Sequence changes in an antibody Fv against an IraD/Gp25-like domain-containing protein

The target was an IraD/Gp25-like domain-containing protein from Gammaproteobacteria. Residues are numbered sequentially along each chain.

Target sequence: MQGMNNETGKVIDSVSHLKQSIIDIITTPIGSRVMRRDYGCGLFSLIDSPVNATLIAGIRTSVIEALDRYEPRVKVRKVEVNSIESGVISISLEALYLLENRMFTLEDLKVEQR

Starting antibody, heavy and light chains: VH: QVQLQESGAELVRPGASVKLSCKASGYTLTSYDLNWVKQRPGQGLEWIGNILPDKSKINYNQKFKDKATLTVDKSSNTAYIQLSSPTSEDSAVYYCTRIRTIGNYWGQGTTLTVSA VL: DIQLTQSPALMSASPGEKVTMTCSASSSVDDAYWYQQKPRSSPKPWIYLTDELASGVPARFSGSGSGTSYSLTISSMEAEDAATYYCQQDEDPPVTFGGGTKLELK

Predicted structure:
Amino acid sequence: MQGMNNETGKVIDSVSHLKQSIIDIITTPIGSRVMRRDYGCGLFSLIDSPVNATLIAGIRTSVIEALDRYEPRVKVRKVEVNSIESGVISISLEALYLLENRMFTLEDLKVEQR
Amino acid sequence: QVQLQESGAELVRPGASVKLSCKASGYTLTSYDLNWVKQRPGQGLEWIGNILPDKSKINYNQKFKDKATLTVDKSSNTAYIQLSSPTSEDSAVYYCTRIRTIGNYWGQGTTLTVSA
Amino acid sequence: DIQLTQSPALMSASPGEKVTMTCSASSSVDDAYWYQQKPRSSPKPWIYLTDELASGVPARFSGSGSGTSYSLTISSMEAEDAATYYCQQDEDPPVTFGGGTKLELK
């Protein structure tokens, strides 16, 4: 390990940092960051669409494209749309942390447009 | 636009070390994984290895561990594969590629011919 | 390492015929990926996550499978579909590819 500061004893969980980055990417609409207008996820243009198989595939593709582009330390292995209701999408994902060859999950991430 | 531009065809004698290059444009090469793939004429694709983001780790297919050395030069945005002690078995097209879940980019390939 | 065996190695089809080729994994994987390659060109991503078509891939292509058995299907062969198709897995390092199925126009 990088000779890190262990004042908290909990700072070494690199998976927590990855989860935070993934949440930030997925919950940021494309165009909403002044300094990085291409940053974020395209799923927000889909939130009010009719619910069907095409919408679900579009949501999964949007999430994967965003993470492929903006979180290079992981490779997305699975994206599942848990529910779509009244402007709120719940998703779960599985990803591989490339450096450690370690799978991790993010369950029930809620994404909404406000 | 993301592009991977590989070096030109090479003709080498057996045993003469050779180094092939792959220059990235449209992104910072070291920010993503970069992979190398071998394809012999009329045969399939073999993954050689990759360099993970920020050179954090280099992974090799066991078959190529004593044959290939992968490096990257951040200042020139260029990746390299060096092949030690080439034989006719090393005559192939070598691709550099960024392999993601959806967004895959491939170089045009470099043909290496190892003469008898 | 997970070995991928593609079958058949060589096949031909007339325009309009249904084409199916298979990819068998030595142990279970979550998904297969497919590439199309024409002579003098690099491989092109064709199908990802088993059944999702890459951008620009005609709707006549489909993918299916799970576990150790995956397939690529062309519902109606067209001349431009003549190529070599490779399957790939990325479950565990190393990344491995099948040996390819060469599809020729009859």

All structures and binding outcomes reported here were computed; none was measured in the laboratory.

1. The first variant combined heavy S31R in CDR-H1 with light D90E in CDR-L3. Heavy S31 had only grazed target P72, while light D90 formed a salt bridge with target K75. The variant was predicted to improve binding and became the incumbent. Heavy R31 now lay against P72, though near the like-charged target R36. Light E90 kept the K75 salt bridge and added contact with target R77, including a backbone hydrogen bond. The longer acid may have helped by reaching both basic residues, but the two changes were not separated.

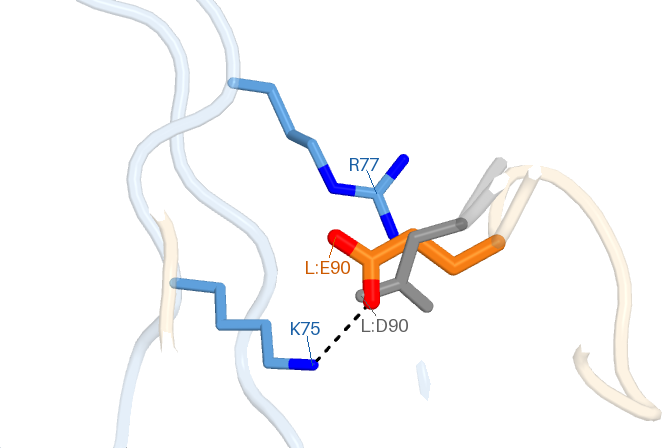
Close-up of light D90E, with the old side chain in gray, the new one in orange and target residues K75 and R77 in blue. Here and below, any dashes link polar atoms that lie close in one sampled model; a bond that most other predictions lack is treated as absent in the text.

2. Heavy L52I (CDR-H2) was paired with heavy I99Y (CDR-H3). L52 had rested on target L98 and L99, at a helix, and I99 had made a backbone hydrogen bond to K75, on a strand. The variant ranked far worse, and the incumbent stood. No reliable placement emerged, so new contacts could not be read. Isoleucine is as nonpolar as leucine, so polarity at position 52 does not explain the loss; the bulkier, more polar tyrosine may have contributed.

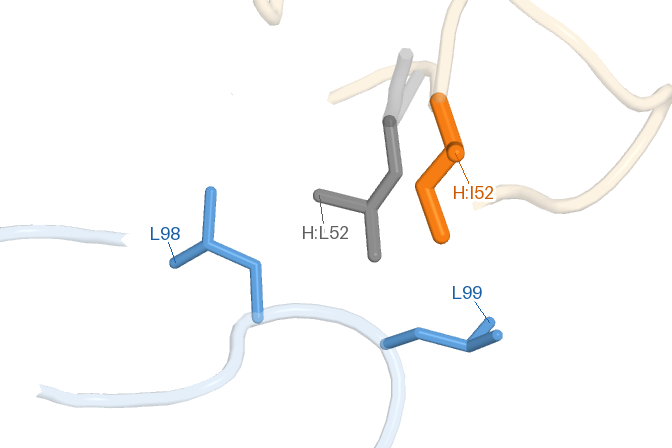
Close-up of heavy L52I near target L98 and L99, with the variant laid onto the earlier design's pose.

3. Four changes came together: heavy Y32P (CDR-H1), heavy I99L and T101L (CDR-H3), and light P93R (CDR-L3). Y32 had covered target R69 and P72 and hydrogen-bonded to the R69 backbone. I99 had its backbone bond to K75. T101 had touched I64 and hydrogen-bonded to D68 and to the V76 backbone, and light P93 had touched N101. Binding was predicted to be greatly impaired, and the incumbent was kept. The pose was too uncertain to show replacement contacts. Proline and leucine cannot supply the side-chain hydrogen bonds of Y32 and T101, a plausible part of the cost.

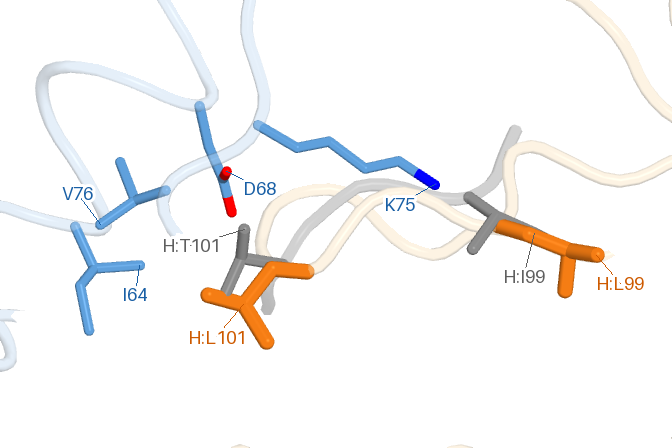
Close-up of heavy T101L and I99L near target I64, D68, K75 and V76, with the variant laid onto the earlier design's pose.

4. Heavy L52M was tested alone, replacing the leucine that sat against target L98 and L99. This single change ranked far worse than the incumbent, which remained in place. The modelled complex was not dependable enough to assign contacts to M52. Since methionine is also nonpolar, the site may be sensitive to side-chain shape, but the contacts do not establish why.

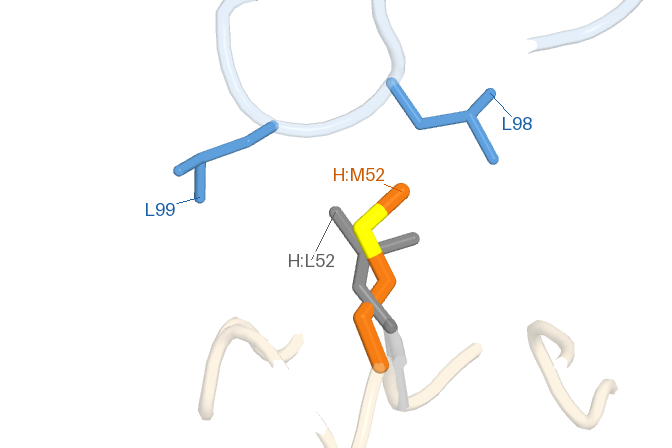
Close-up of heavy L52M near target L98 and L99, with the variant laid onto the earlier design's pose.

5. Heavy L52F was joined by heavy I99P, altering the same L98/L99 contact and the residue whose backbone bonded to K75. The variant was predicted to impair binding severely, leaving the incumbent unchanged. Again the placement was unreliable. Phenylalanine is larger than leucine and may have fitted poorly, but the accompanying proline prevents a firm assignment.

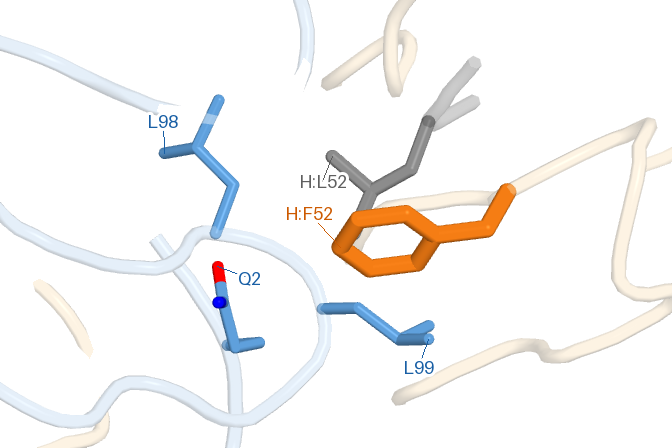
Close-up of heavy L52F, with target residues Q2, L98 and L99 shown.

6. This variant carried heavy P53G (CDR-H2), heavy R100A and I102A (CDR-H3), and light E90D (CDR-L3). P53 had touched P72. R100 had hydrogen-bonded to the backbone of D68, E71, P72 and V74, while I102 had met I64 and E65 and made a backbone bond to D68. Light E90 had engaged K75 and R77. The variant ranked far worse, and the incumbent was retained. No trustworthy set of new contacts was available. Alanine lacks arginine's charge and hydrogen-bonding groups, so losing R100 probably contributed, though four changes were involved.

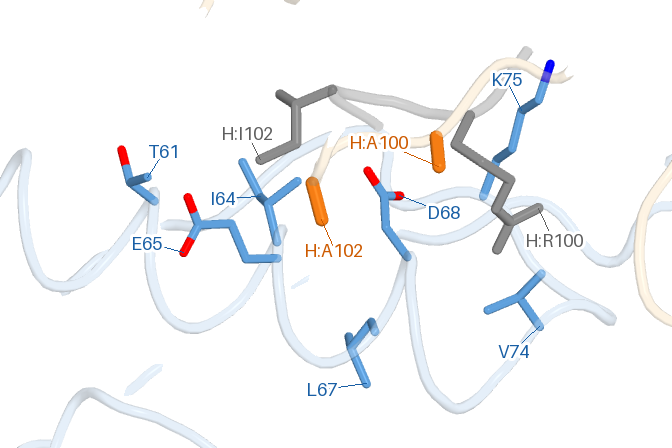
Close-up of heavy R100A and I102A near target I64, E65, D68 and V74, with the variant laid onto the earlier design's pose.

7. Light Y48R changed a framework residue whose side chain had hydrogen-bonded to target T61. On its own, the change was predicted to impair binding greatly, and it was not carried forward. R48 made only slight contact with T61, and heavy Y32 no longer lay against R69. Loss of the tyrosine hydrogen bond offers a likely, if partial, explanation.

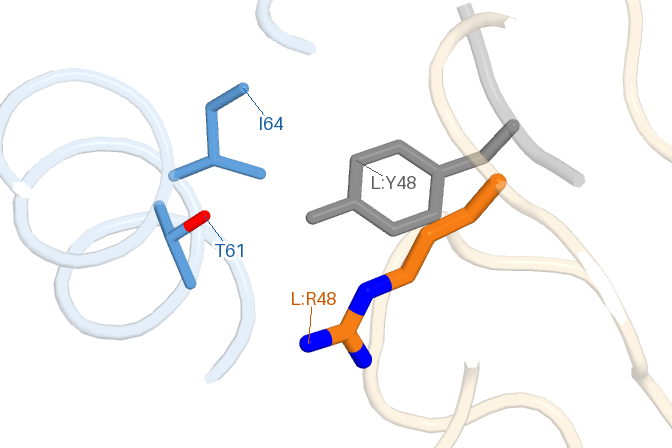
Close-up of light Y48R, with target residues T61 and I64 shown.

8. Heavy Y32D replaced the CDR-H1 tyrosine that covered R69 and P72 and hydrogen-bonded to the R69 backbone. The variant ranked worse, so the incumbent held its place. D32 only brushed P72, and heavy R31 lost its own contact there; heavy R98 gained a hydrogen bond to the D68 backbone. An acid near a basic residue might look attractive, but aspartate is small and lacks the aromatic surface that tyrosine offered.

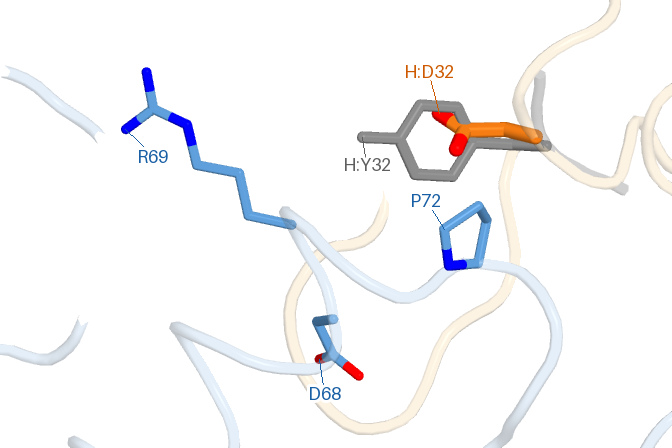
Close-up of heavy Y32D, with target residues D68, R69 and P72 shown.

9. Heavy S56G (CDR-H2), heavy I99M and R100A (CDR-H3), and light E90D (CDR-L3) were combined. S56 had made slight contact with L99; I99 had bonded through its backbone to K75; R100 had held the D68–V74 stretch; and light E90 had engaged K75 and R77. Predicted binding was much poorer, and the incumbent stayed. The new interface could not be resolved with confidence. Removing arginine's polar, charged side chain is again a reasonable suspect, without being isolated.

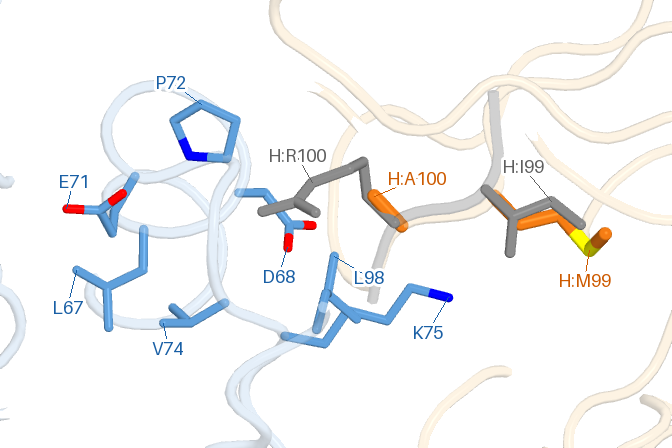
Close-up of heavy R100A and I99M near target D68, E71, V74 and K75, with the variant laid onto the earlier design's pose.

10. Heavy T101W and G103N both altered CDR-H3. T101 had touched I64 and bonded to D68 and the V76 backbone, and G103 had made a backbone hydrogen bond to D68. The variant ranked worse than the incumbent, which was kept. W101 covered more of the target, reaching I64, D68, V76 and R77, but the threonine side chain's bond to D68 and the G103 backbone bond disappeared. The added aromatic surface may not have repaid those polar losses.

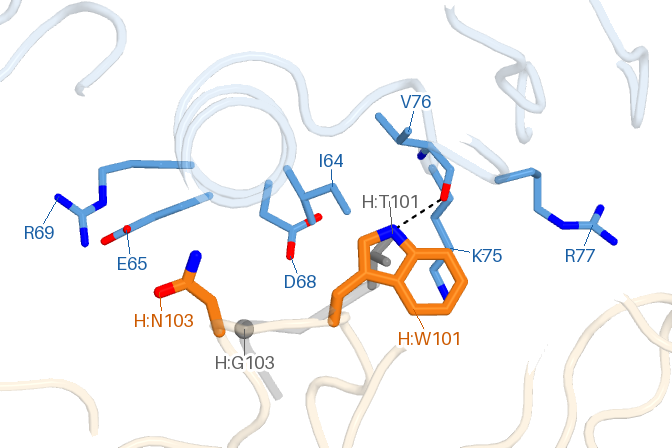
Close-up of heavy T101W and G103N, with target residues I64, D68, V76 and R77 among those shown.

11. Heavy Y32S (CDR-H1), heavy R100V and G103K (CDR-H3), and light Y48W (framework) were introduced together. They replaced the tyrosine at R69 and P72, the arginine bonded along D68–V74, the glycine bonded to D68, and the light tyrosine bonded to T61. Binding was predicted to be greatly impaired, with no change of incumbent. The calculation gave no dependable view of the altered contacts. Valine cannot replace arginine's charge or hydrogen bonds, but the individual contributions remain unknown.

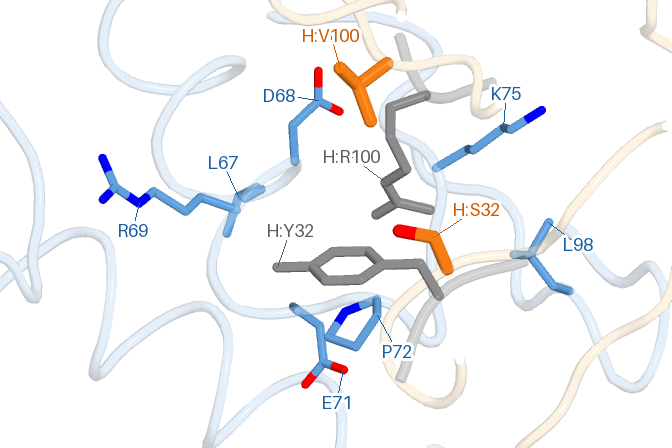
Close-up of heavy R100V and Y32S near target D68, R69, E71 and P72, with the variant laid onto the earlier design's pose.

12. Light E52L, in CDR-L2, replaced a glutamate that formed a salt bridge with target R60, on a helix. This lone change was predicted to improve binding and was adopted as the incumbent. L52 settled against A57 and R60, while neighboring light D51 took up a salt bridge with R60. The likely benefit was added nonpolar contact without giving up an acidic partner for the arginine.

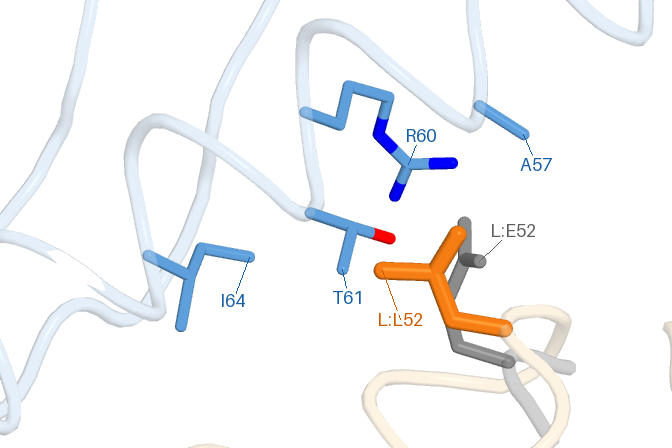
Close-up of light E52L, with target residues A57, R60, T61 and I64 shown.

13. Heavy R100A was now tested by itself. R100 had hydrogen-bonded to the backbone of D68, E71, P72 and V74 and formed a salt bridge with D68. The variant ranked worse, and R100 was retained in the incumbent. A100 touched only D68; heavy R31 also lost a hydrogen bond to the R69 backbone, and heavy D33 its salt bridge with K75. The small, neutral alanine could not replace arginine's polar network.

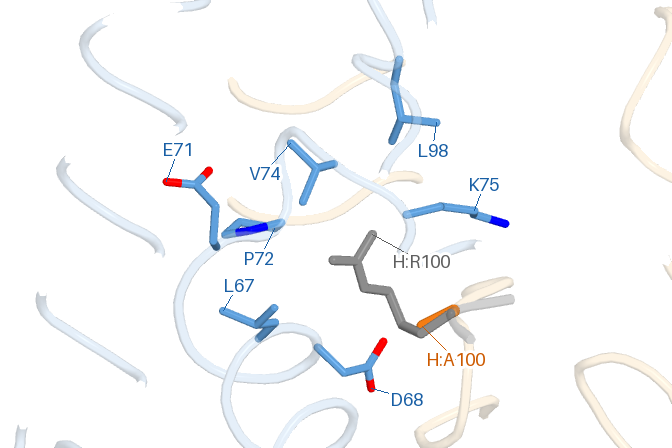
Close-up of heavy R100A, with target residues D68, E71, P72 and V74 among those shown.

14. Heavy D54E (CDR-H2) was added to heavy R100A. D54 had no steady target contact, whereas R100 had the network just described. The pair ranked far worse than the incumbent, which stood. Its pose was not reliable. Losing R100 probably accounts for part of the result, but the contacts do not explain why this pair fell further than R100A alone.

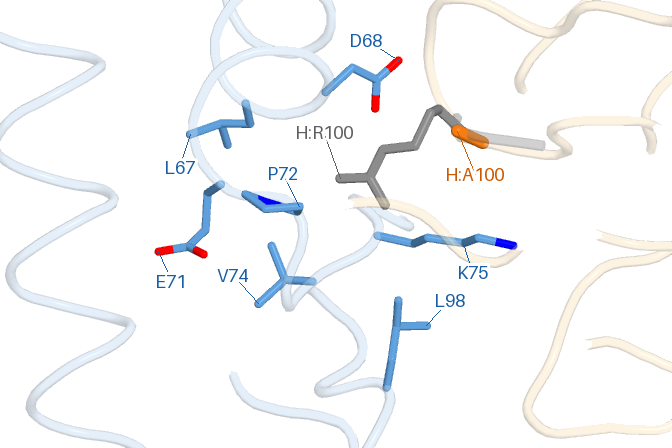
Close-up of heavy R100A near target D68, E71, P72 and V74, with the variant laid onto the earlier design's pose.

15. Heavy D33V (CDR-H1) was combined with light D31Y (CDR-L1). D33 had formed a salt bridge with K75, and light D31 had made marginal contact with R77. Binding was predicted to be impaired, and neither change was kept. Light Y31 gained contact with R77 and K78, but heavy V33 merely grazed L98, and contacts at heavy R31, Y32 and I99 weakened. Replacing an acid beside a lysine with a neutral residue is a plausible cause.

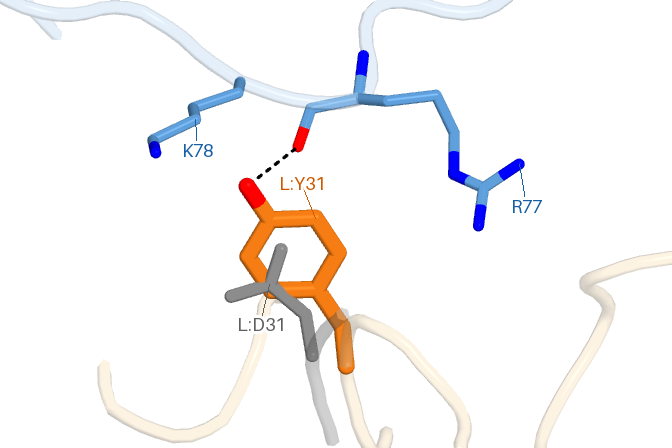
Close-up of light D31Y, with target residues R77 and K78 shown.

16. Heavy N104D (CDR-H3) accompanied light D31N (CDR-L1) and light E90D and E91T (CDR-L3). N104 had no steady target contact; light D31 and E91 only skirted R77; light E90 engaged both K75 and R77. The variant ranked better and became the incumbent. Light N31 and T91 now hydrogen-bonded to R77, while D90 and D30 formed salt bridges with it. Mixing acids with neutral polar groups may have suited this arginine, though no single change can be credited. D104 still made no steady contact.

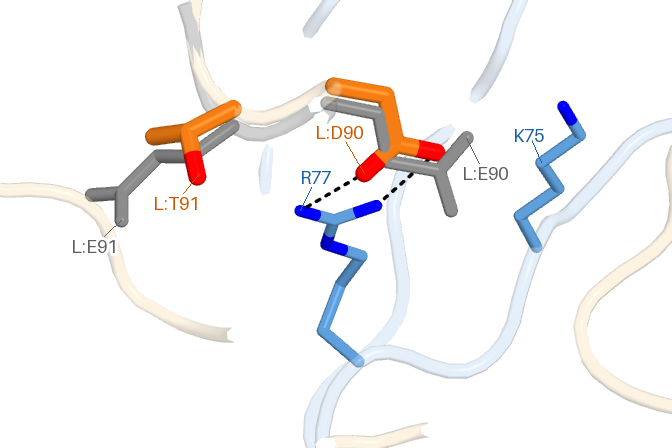
Close-up of light E90D and E91T, with target residues K75 and R77 shown.

17. Heavy I99E and I102Y both altered CDR-H3. I99 had bonded to K75 through its backbone, and I102 had touched T61, I64 and E65 with a backbone bond to D68. The variant was predicted to leave binding essentially unchanged, so the incumbent remained. E99 formed a salt bridge with K75, but Y102 had no steady contact and heavy Y32 lost its contacts with R69 and P72. The new charge pairing may have offset those losses.

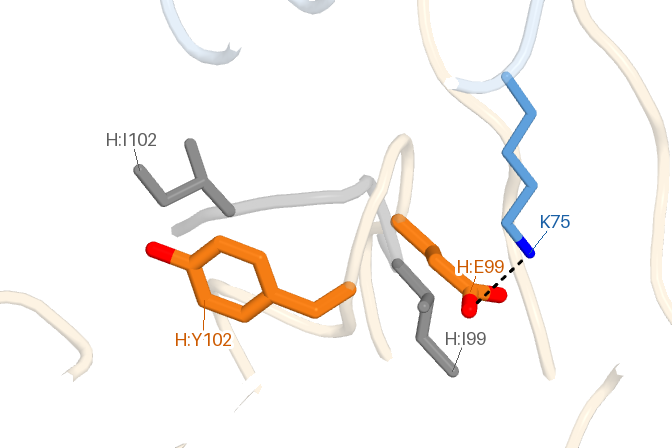
Close-up of heavy I102Y and I99E near target K75, with the old binder laid onto the new pose.

18. Heavy S56I, in CDR-H2, replaced a serine that made slight contact with L99. Its predicted rank was level with the incumbent, which was not replaced. I56 rested more fully on L99, a sensible nonpolar pairing, yet heavy R31 again came near the like-charged R36. That proximity may have offset the gain.

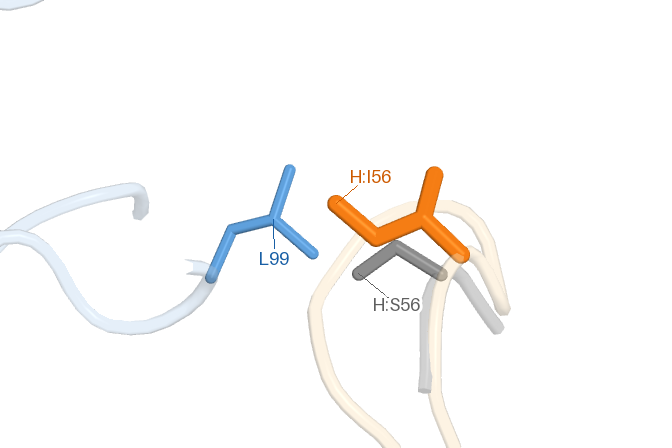
Close-up of heavy S56I, with target residue L99 shown.

The best design overall was the variant from paragraph 16, predicted to bind far better than the starting antibody. It differed by heavy S31R and N104D and light D31N, E52L and E91T; light position 90 had returned to aspartate.

Final antibody, heavy and light chains: VH: QVQLQESGAELVRPGASVKLSCKASGYTLTRYDLNWVKQRPGQGLEWIGNILPDKSKINYNQKFKDKATLTVDKSSNTAYIQLSSPTSEDSAVYYCTRIRTIGDYWGQGTTLTVSA VL: DIQLTQSPALMSASPGEKVTMTCSASSSVDNAYWYQQKPRSSPKPWIYLTDLLASGVPARFSGSGSGTSYSLTISSMEAEDAATYYCQQDTDPPVTFGGGTKLELK

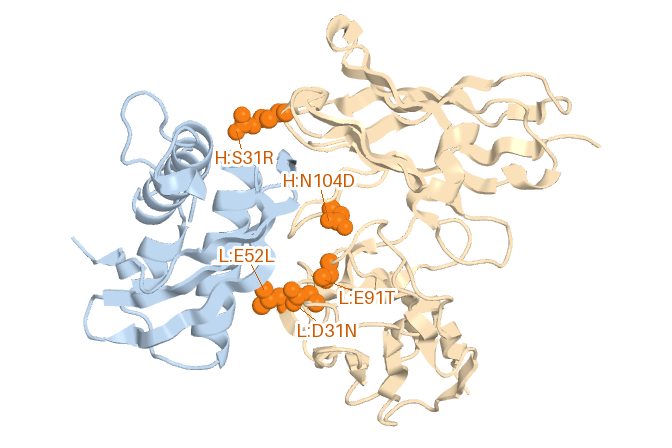
The whole final complex, with the target in pale blue, the binder in pale orange and the side chains that differ from the start as orange spheres.

For this target, the predictions favor a heavy chain that combines polar reach with snug nonpolar contact. R100 is the clearest anchor: its long, basic side chain serves D68 and the backbone through V74, and alanine alone was costly. Y32 should stay aromatic and able to hydrogen-bond at R69 and P72; aspartate alone ranked worse. Leucine is favored at position 52 against L98, since even methionine fared far worse. T101 appears useful for its bonds to D68 and V76, and D33 for its charge pairing with K75, but both were altered only alongside other residues. The same caution applies to I99 and I102, where one paired change was neutral.

On the light chain, the predictions favor tyrosine at 48 near T61, with arginine there strongly disfavored. Leucine at 52 suits A57 and R60 while D51 supplies the acid. Around R77, acidic D30 and D90 alongside polar N31 and T91 formed a favorable set; either acid at 90 appeared in an improved variant. The main things to avoid are stripping out R100, disturbing heavy L52, and assuming that more contact, as with heavy W101 or I56, must mean stronger predicted binding.